The starting design is a 94-residue minibinder set against a DUF3168 domain-containing protein from Pectobacterium.

Target sequence: MTETDIYPLISDLSGGNVYPYIIPLNAEGEPAISPPWVVFSFVSQPSADVLCGPAETTSSVQFDVYAKTIAQAREICAEVIAALSPLAPGNQMLTQGHDTESSLYRCTAELQFID

Starting binder: SLLLRRVKSIIRQKVSKEEKAKQFAEILLEEAKEYSPELRKVLEEFAEKLKNAKSEKEIKKARKEFKEKVDALPPDLIHDGKKYMAFAKVIFSN

Co-folded model of the target and the binder:
Amino acid sequence: MTETDIYPLISDLSGGNVYPYIIPLNAEGEPAISPPWVVFSFVSQPSADVLCGPAETTSSVQFDVYAKTIAQAREICAEVIAALSPLAPGNQMLTQGHDTESSLYRCTAELQFID
Amino acid sequence: SLLLRRVKSIIRQKVSKEEKAKQFAEILLEEAKEYSPELRKVLEEFAEKLKNAKSEKEIKKARKEFKEKVDALPPDLIHDGKKYMAFAKVIFSN
Repeated sequence: MTETDIYPLISDLSGGNVYPYIIPLNAEGEPAISPPWVVFSFVSQPSADVLCGPAETTSSVQFDVYAKTIAQAREICAEVIAALSPLAPGNQMLTQGHDTESSLYRCTAELQFID
Repeated sequence: SLLLRRVKSIIRQKVSKEEKAKQFAEILLEEAKEYSPELRKVLEEFAEKLKNAKSEKEIKKARKEFKEKVDALPPDLIHDGKKYMAFAKVIFSN
């Protein structure tokens, strides 16, 4: 599984502010975009050896939603999860927080995919 | 994260892109220690080219060669390589 399997499903969410690994930054090192936005990152997973077909691969992907309110962050996070349902994700973990440096709320979903 | 903070620190500096490339190369060498030999070698090669780059044109060439090597990595390594491509883009696009 790659970024090209994920991005098309979620690219319209958060007003189109969806980026792998890092959002655009300006020359000051600050966000070049306005919240809300989604950042997604793959966590490396070794391939599992299975009896049927090619070795099973588990991909763990973390989605961080940043927004000016926790309600908006949670709403977009739920939209991300719903949009990814065609890939049948498992082992969903949700966390929430507040980033004091940006004054943004964060909702993080970590999903596991078997492909 | 620590990586993000170091990258932001590089971006903010009022120094040449060549100096920023040297600083990012140091980050790449530290990060490479955490990876398997195949990815580690790709990161170290990129770092070496960035350290020796004498112009923006040489930095751009190094980034293109790095992208080609990352795109050729096995499925279990390619995403870690793409992470460093994304950080390089943010540093050198300003």

Binder helices 1 and 5 lie along the target's loop from Tyr21 to Gly29. Helix 5 also reaches the target's N-terminus and Phe42, and the binder's terminal Asn94 hydrogen-bonds to the loop backbone. Structures here are modeled, and every verdict on binding is a prediction from the modeled interface, not a measurement. Each mutant is compared with the parent, the best design so far.

## Mutant 1: K8R/I78L/K82Q

Binder Lys8 packs on target Leu25, binder Lys82 forms a salt bridge with target Glu3, and binder Ile78 has no steady contact. The calculation strongly disfavors this mutant. No reliable pose emerges, and the three mutations' effects cannot be separated.

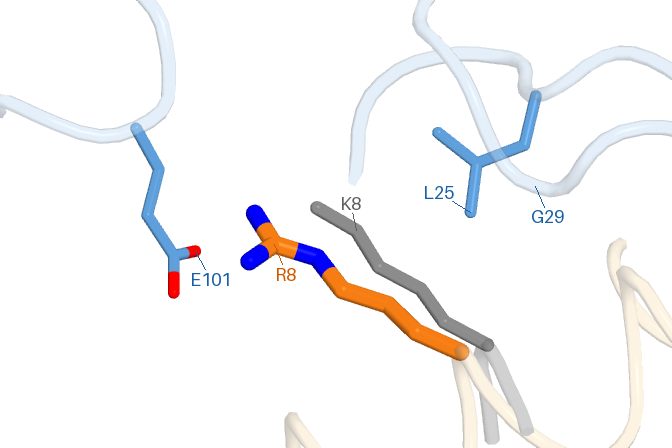
K8R, overlaid on the parent's pose near target Leu25, Gly29 and Glu101, with the old side chain gray, the new one orange and target residues blue. Here and below, any dashes link polar atoms that lie close in one sampled model; the discussion ignores those that don't recur across predictions.

## Mutant 2: F87Y/V90N

On helix 5, Phe87 and Val90 both touch target Ile22, and Val90 also touches target Leu25. The pair is favored by the calculation and becomes the parent. Tyr87 stays on Ile22, while Asn90 keeps the Leu25 contact and hydrogen-bonds to the backbone of target Ile23 and Leu25. A short amide plausibly suits exposed loop backbone, though neither mutation is tested alone.

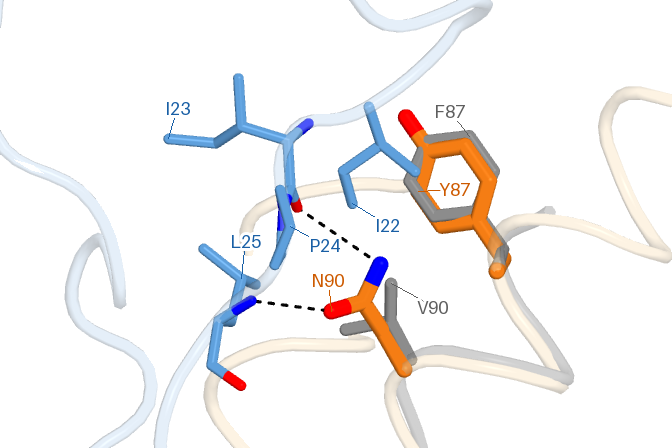
F87Y/V90N beside target Ile22, Ile23, Pro24 and Leu25.

## Mutant 3: K8N

Lys8, on helix 1, rests against target Leu25. Asparagine here is heavily disfavored. The binder's placement becomes uncertain, perhaps because a short polar side chain cannot replace lysine's reach and charge.

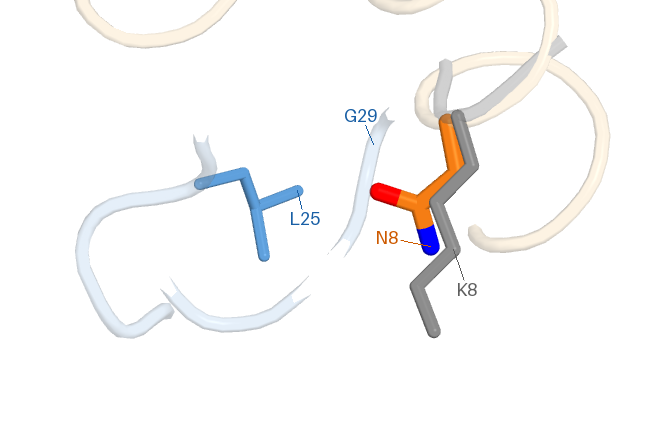
K8N overlaid on the parent's pose, with target Leu25 and Gly29.

## Mutant 4: K82M/N90E

In this parent, Lys82 pairs with target Glu3 and touches target Tyr21, while Asn90 bonds to the loop backbone. The calculation goes sharply against the mutant and finds no dependable pose. Glutamate cannot donate hydrogen bonds as asparagine does, a possible cause, but the salt-bridging lysine is removed too.

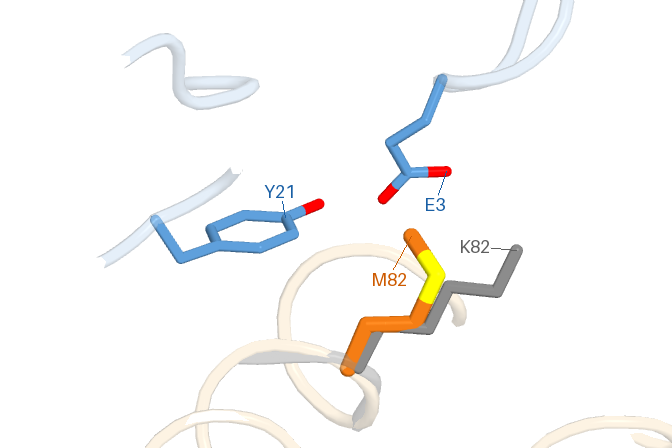
K82M overlaid on the parent's pose, with target Glu3 and Tyr21.

## Mutant 5: K8L/K83E

Binder Lys8 and Lys83 lie against target Leu25 and Tyr21, respectively. Replacing them is strongly disfavored, leaving no trustworthy pose. The binder becomes more negative opposite an acidic target, which may contribute.

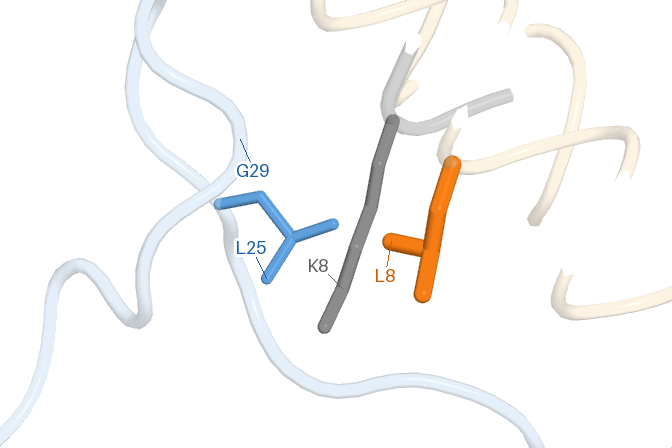
K8L near target Leu25 and Gly29.

## Mutant 6: K82E/N90Y

The parent's Lys82 meets target Glu3 and Tyr21, and its Asn90 holds the backbone of target Ile23 and Leu25. This combination is disfavored by a wide margin. It has no convincing pose: Glu82 could repel Glu3, and tyrosine may be too bulky for asparagine's place.

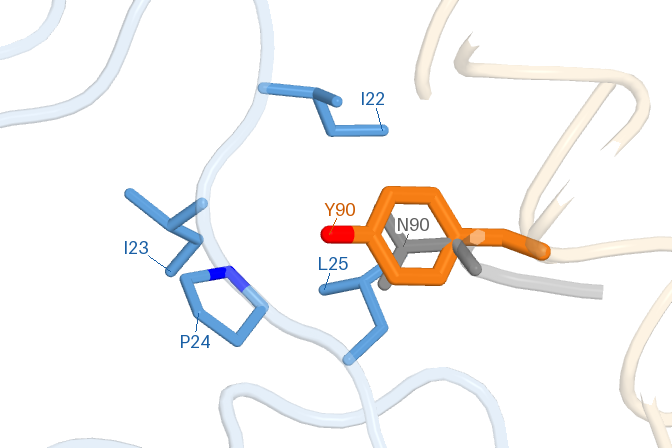
N90Y beside target Ile22, Ile23, Pro24 and Leu25.

## Mutant 7: I11V/K83F

Binder Ile11 covers target Leu25, Ala27 and Gly29, and binder Lys83 leans on target Tyr21. The calculation disfavors the mutant severely. Val11 keeps Ala27 and Gly29 but loses Leu25, while Phe83 still touches Tyr21. The shorter valine may weaken the packing, although Phe83 could share responsibility.

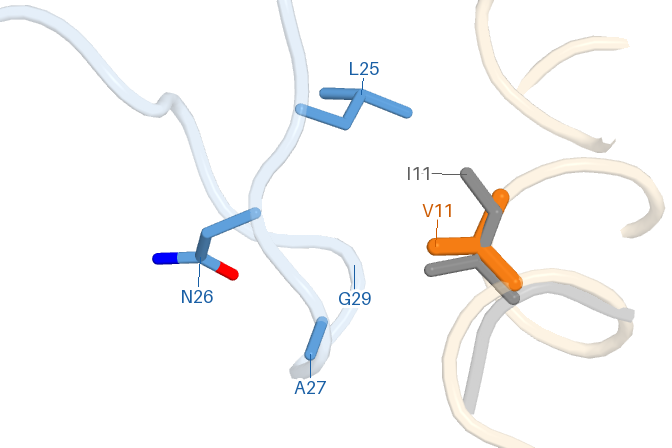
I11V with target Leu25, Asn26, Ala27 and Gly29.

## Mutant 8: H79R

Binder His79 packs on target Thr2 and Phe42 and has hydrogen bonds involving target Met1 and Tyr21. Arginine is disfavored. It preserves these contacts and adds a hydrogen bond to target Ser59, and binder Lys82 gains packing on target Glu3. However, binder Ile11 loses target Gly29, and binder Asn90 loses its bond to target Ile23. The longer side chain may shift the binder at the expense of its loop contacts.

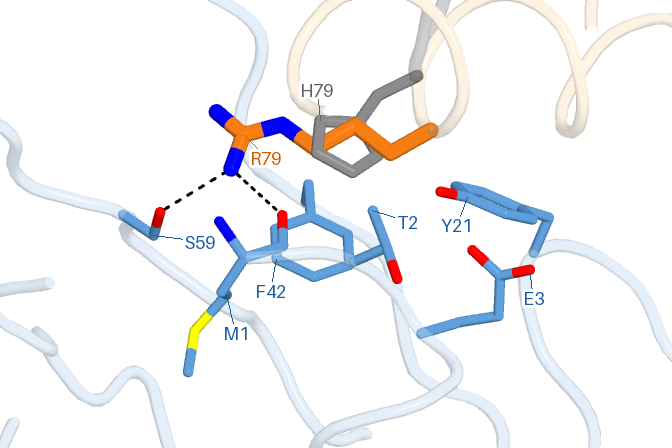
H79R among target Met1, Thr2, Glu3, Tyr21, Phe42 and Ser59.

## Mutant 9: K83H

Lys83, on helix 5, packs against target Tyr21. The calculation favors the parent over this mutant. His83 touches the same ring, so the contacts do not explain the drop; lysine's charge or flexibility may matter.

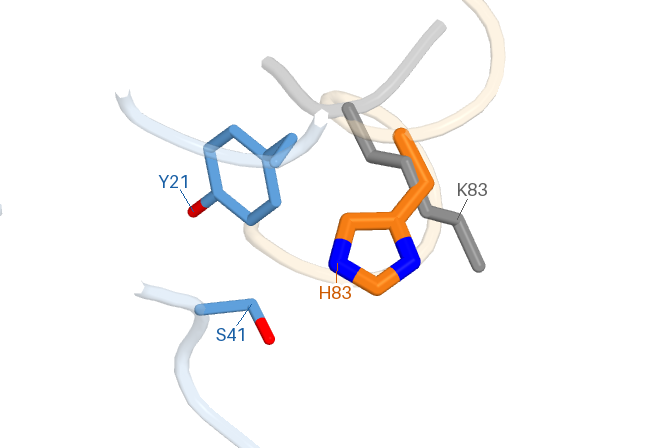
K83H near target Tyr21 and Ser41.

## Mutant 10: I11L/R12F

Binder Ile11 sits on target Leu25, Ala27 and Gly29. Neighboring Arg12 packs on target Glu28, bonds to its backbone and forms a salt bridge with target Glu30. The mutant is strongly disfavored and cannot be placed with confidence. Phenylalanine seems a poor partner for acidic residues, but leucine's different branching may also count.

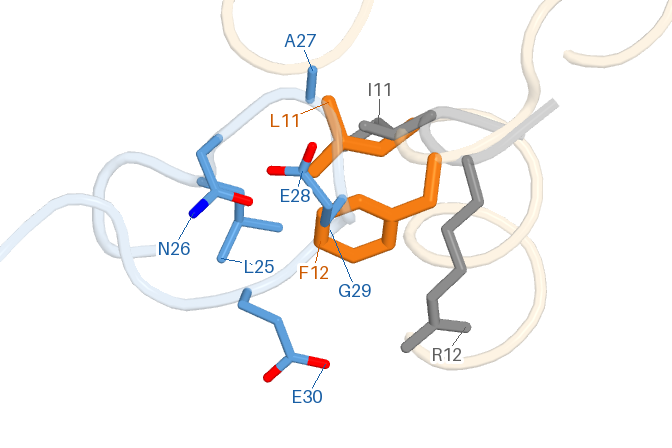
I11L/R12F overlaid on the parent's pose, along target Leu25 through Glu30.

## Mutant 11: R12K

Binder Arg12 engages target Glu28 and Glu30. Lysine is neither favored nor disfavored, and the parent stays. Lys12 packs on Glu28 without the hydrogen bond or salt bridge, suggesting that a long, positive side chain is enough.

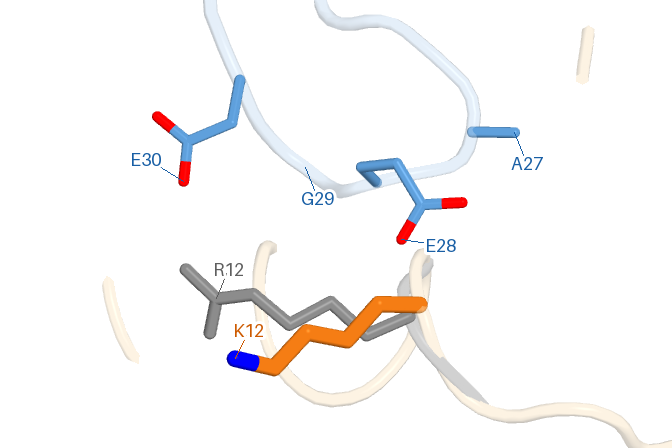
R12K beside target Ala27, Glu28, Gly29 and Glu30.

## Mutant 12: R12E

This mutation reverses the charge of binder Arg12, the partner of target Glu28 and Glu30. The calculation disfavors it heavily, and no credible pose remains. Since lysine is tolerated, repulsion from the target's glutamates is the likely reason.

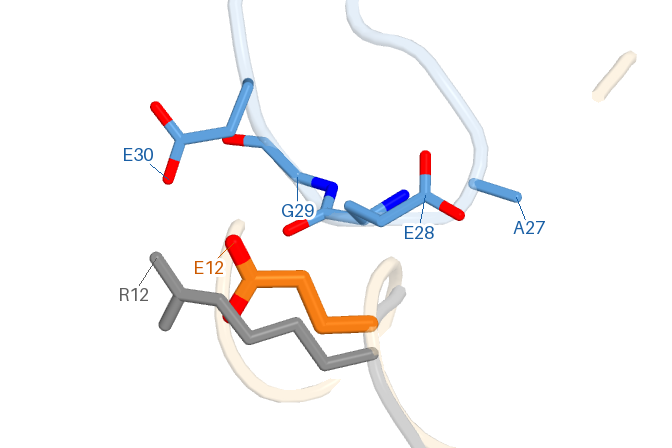
R12E overlaid on the parent's pose, with target Ala27 through Glu30.

## Mutant 13: K82Q/A86E/I91V

Binder Lys82 bridges to target Glu3 and, like binder Ala86, touches target Tyr21; binder Ile91 has no lasting contact. The calculation favors this mutant, making it the new parent. Gln82 packs on Glu3, Glu86 spans target Pro20 and Tyr21, and Val91 remains uninvolved.

Elsewhere, binder Lys8 gains target Gly29 as binder Ile11 loses it, binder Asn90 reaches target Ile22, and binder Asn94 bonds to the backbone of target Ala27. Broader loop contact may outweigh the lost salt bridge, but no single mutation can be credited.

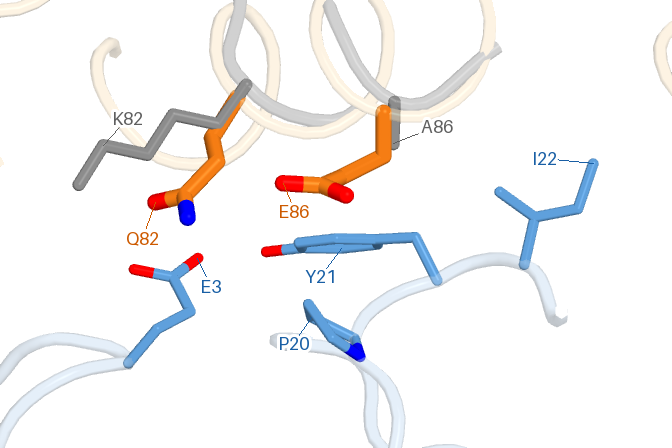
K82Q/A86E with target Glu3, Pro20, Tyr21 and Ile22.

## Mutant 14: K8R

Binder Lys8 now touches target Leu25 and Gly29. The calculation is essentially indifferent to arginine, so lysine stays. Arg8 gives up Leu25, packs on Gly29, bonds to its backbone and forms salt bridges with target Glu30 and Glu101; binder Ile11 regains Gly29. These gains may merely offset the lost packing and the cost of desolvating charges.

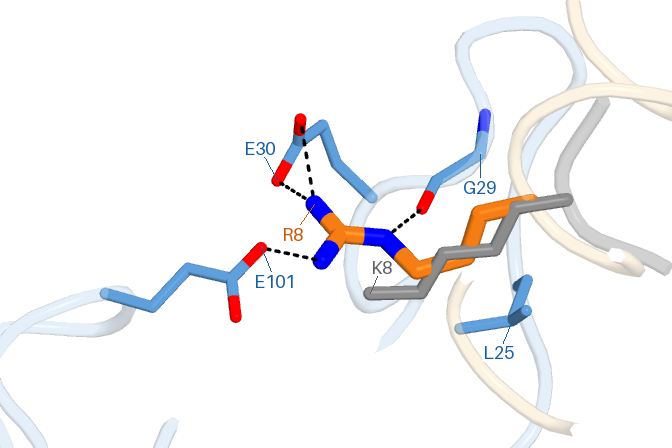
K8R with target Leu25, Gly29, Glu30 and Glu101.

## Mutant 15: K8L/H79S

Binder Lys8 contacts target Leu25 and Gly29, while binder His79 meets target Met1, Thr2, Glu3 and Phe42. The pair is greatly disfavored. Leu8 retains only Gly29. Ser79 keeps Glu3 and Phe42 and makes a backbone hydrogen bond with target Tyr21, but loses Met1 and Thr2. Thinner contact at either site could be responsible.

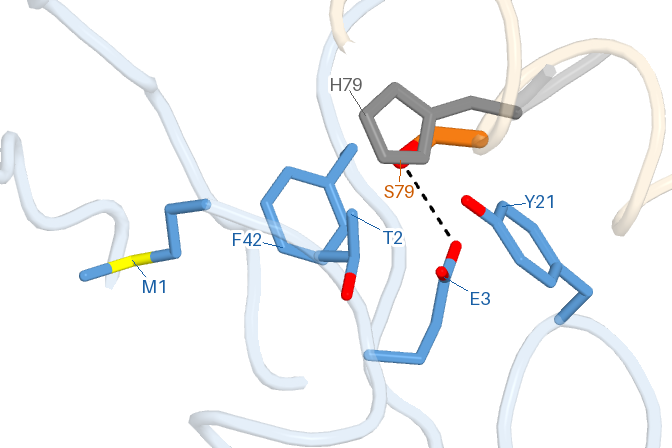
H79S among target Met1, Thr2, Glu3, Tyr21 and Phe42.

## Mutant 16: I78L

Ile78, on helix 5, has no persistent target contact. Leucine is favored by the calculation and is kept. It only grazes target Glu3, which hardly explains the gain; leucine's greater helix propensity might help. Mutant 1 contains both I78L and K82Q, so a poorly ranked combination need not rule out its members in another background.

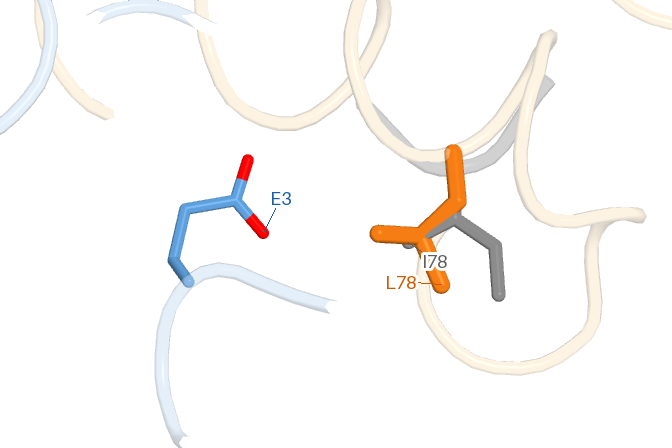
I78L near target Glu3.

## The resulting design

The best design is mutant 16, carrying I78L/K82Q/A86E/F87Y/V90N/I91V. It is predicted to bind far better than the starting design, with a confidently modeled interface.

Final binder: SLLLRRVKSIIRQKVSKEEKAKQFAEILLEEAKEYSPELRKVLEEFAEKLKNAKSEKEIKKARKEFKEKVDALPPDLLHDGQKYMEYAKNVFSN

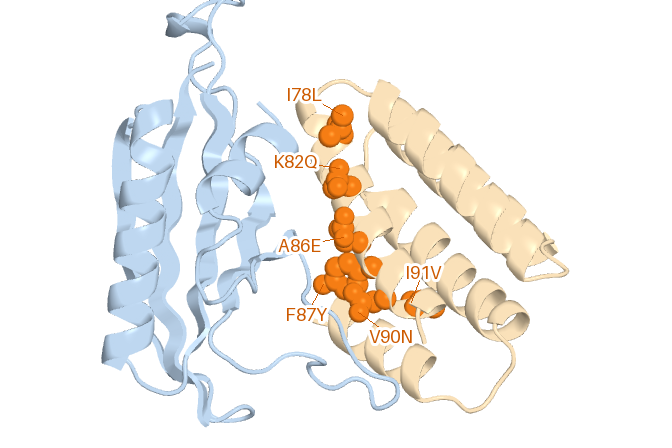
The final complex, with the target pale blue, the binder pale orange and the mutated side chains as orange spheres.

The predictions favor a binder that combines packing and backbone hydrogen bonds along the target's loop. On helix 1, they favor long, positive side chains at 8 and 12, near the loop's acidic end, with lysine and arginine comparable. Binder Ile11 covers target Leu25 and Ala27, though its replacements are tested only in pairs. Binder Leu4 and Asn94 also hold the loop but are never varied.

On helix 5, the favored arrangement has Leu78, His79 against the target's N-terminus and Phe42, Gln82, Lys83 and Glu86 around target Tyr21, Tyr87 on target Ile22, and Asn90 bonding to the loop backbone. Several of these are supported only in combination.

The calculation argues against asparagine at binder position 8, glutamate at 12, arginine at 79 and histidine at 83. Mutants with leucine at 8, or with glutamate or tyrosine at 90, also rank poorly, always alongside another mutation. Extra salt bridges or hydrogen bonds do not by themselves ensure better predicted binding.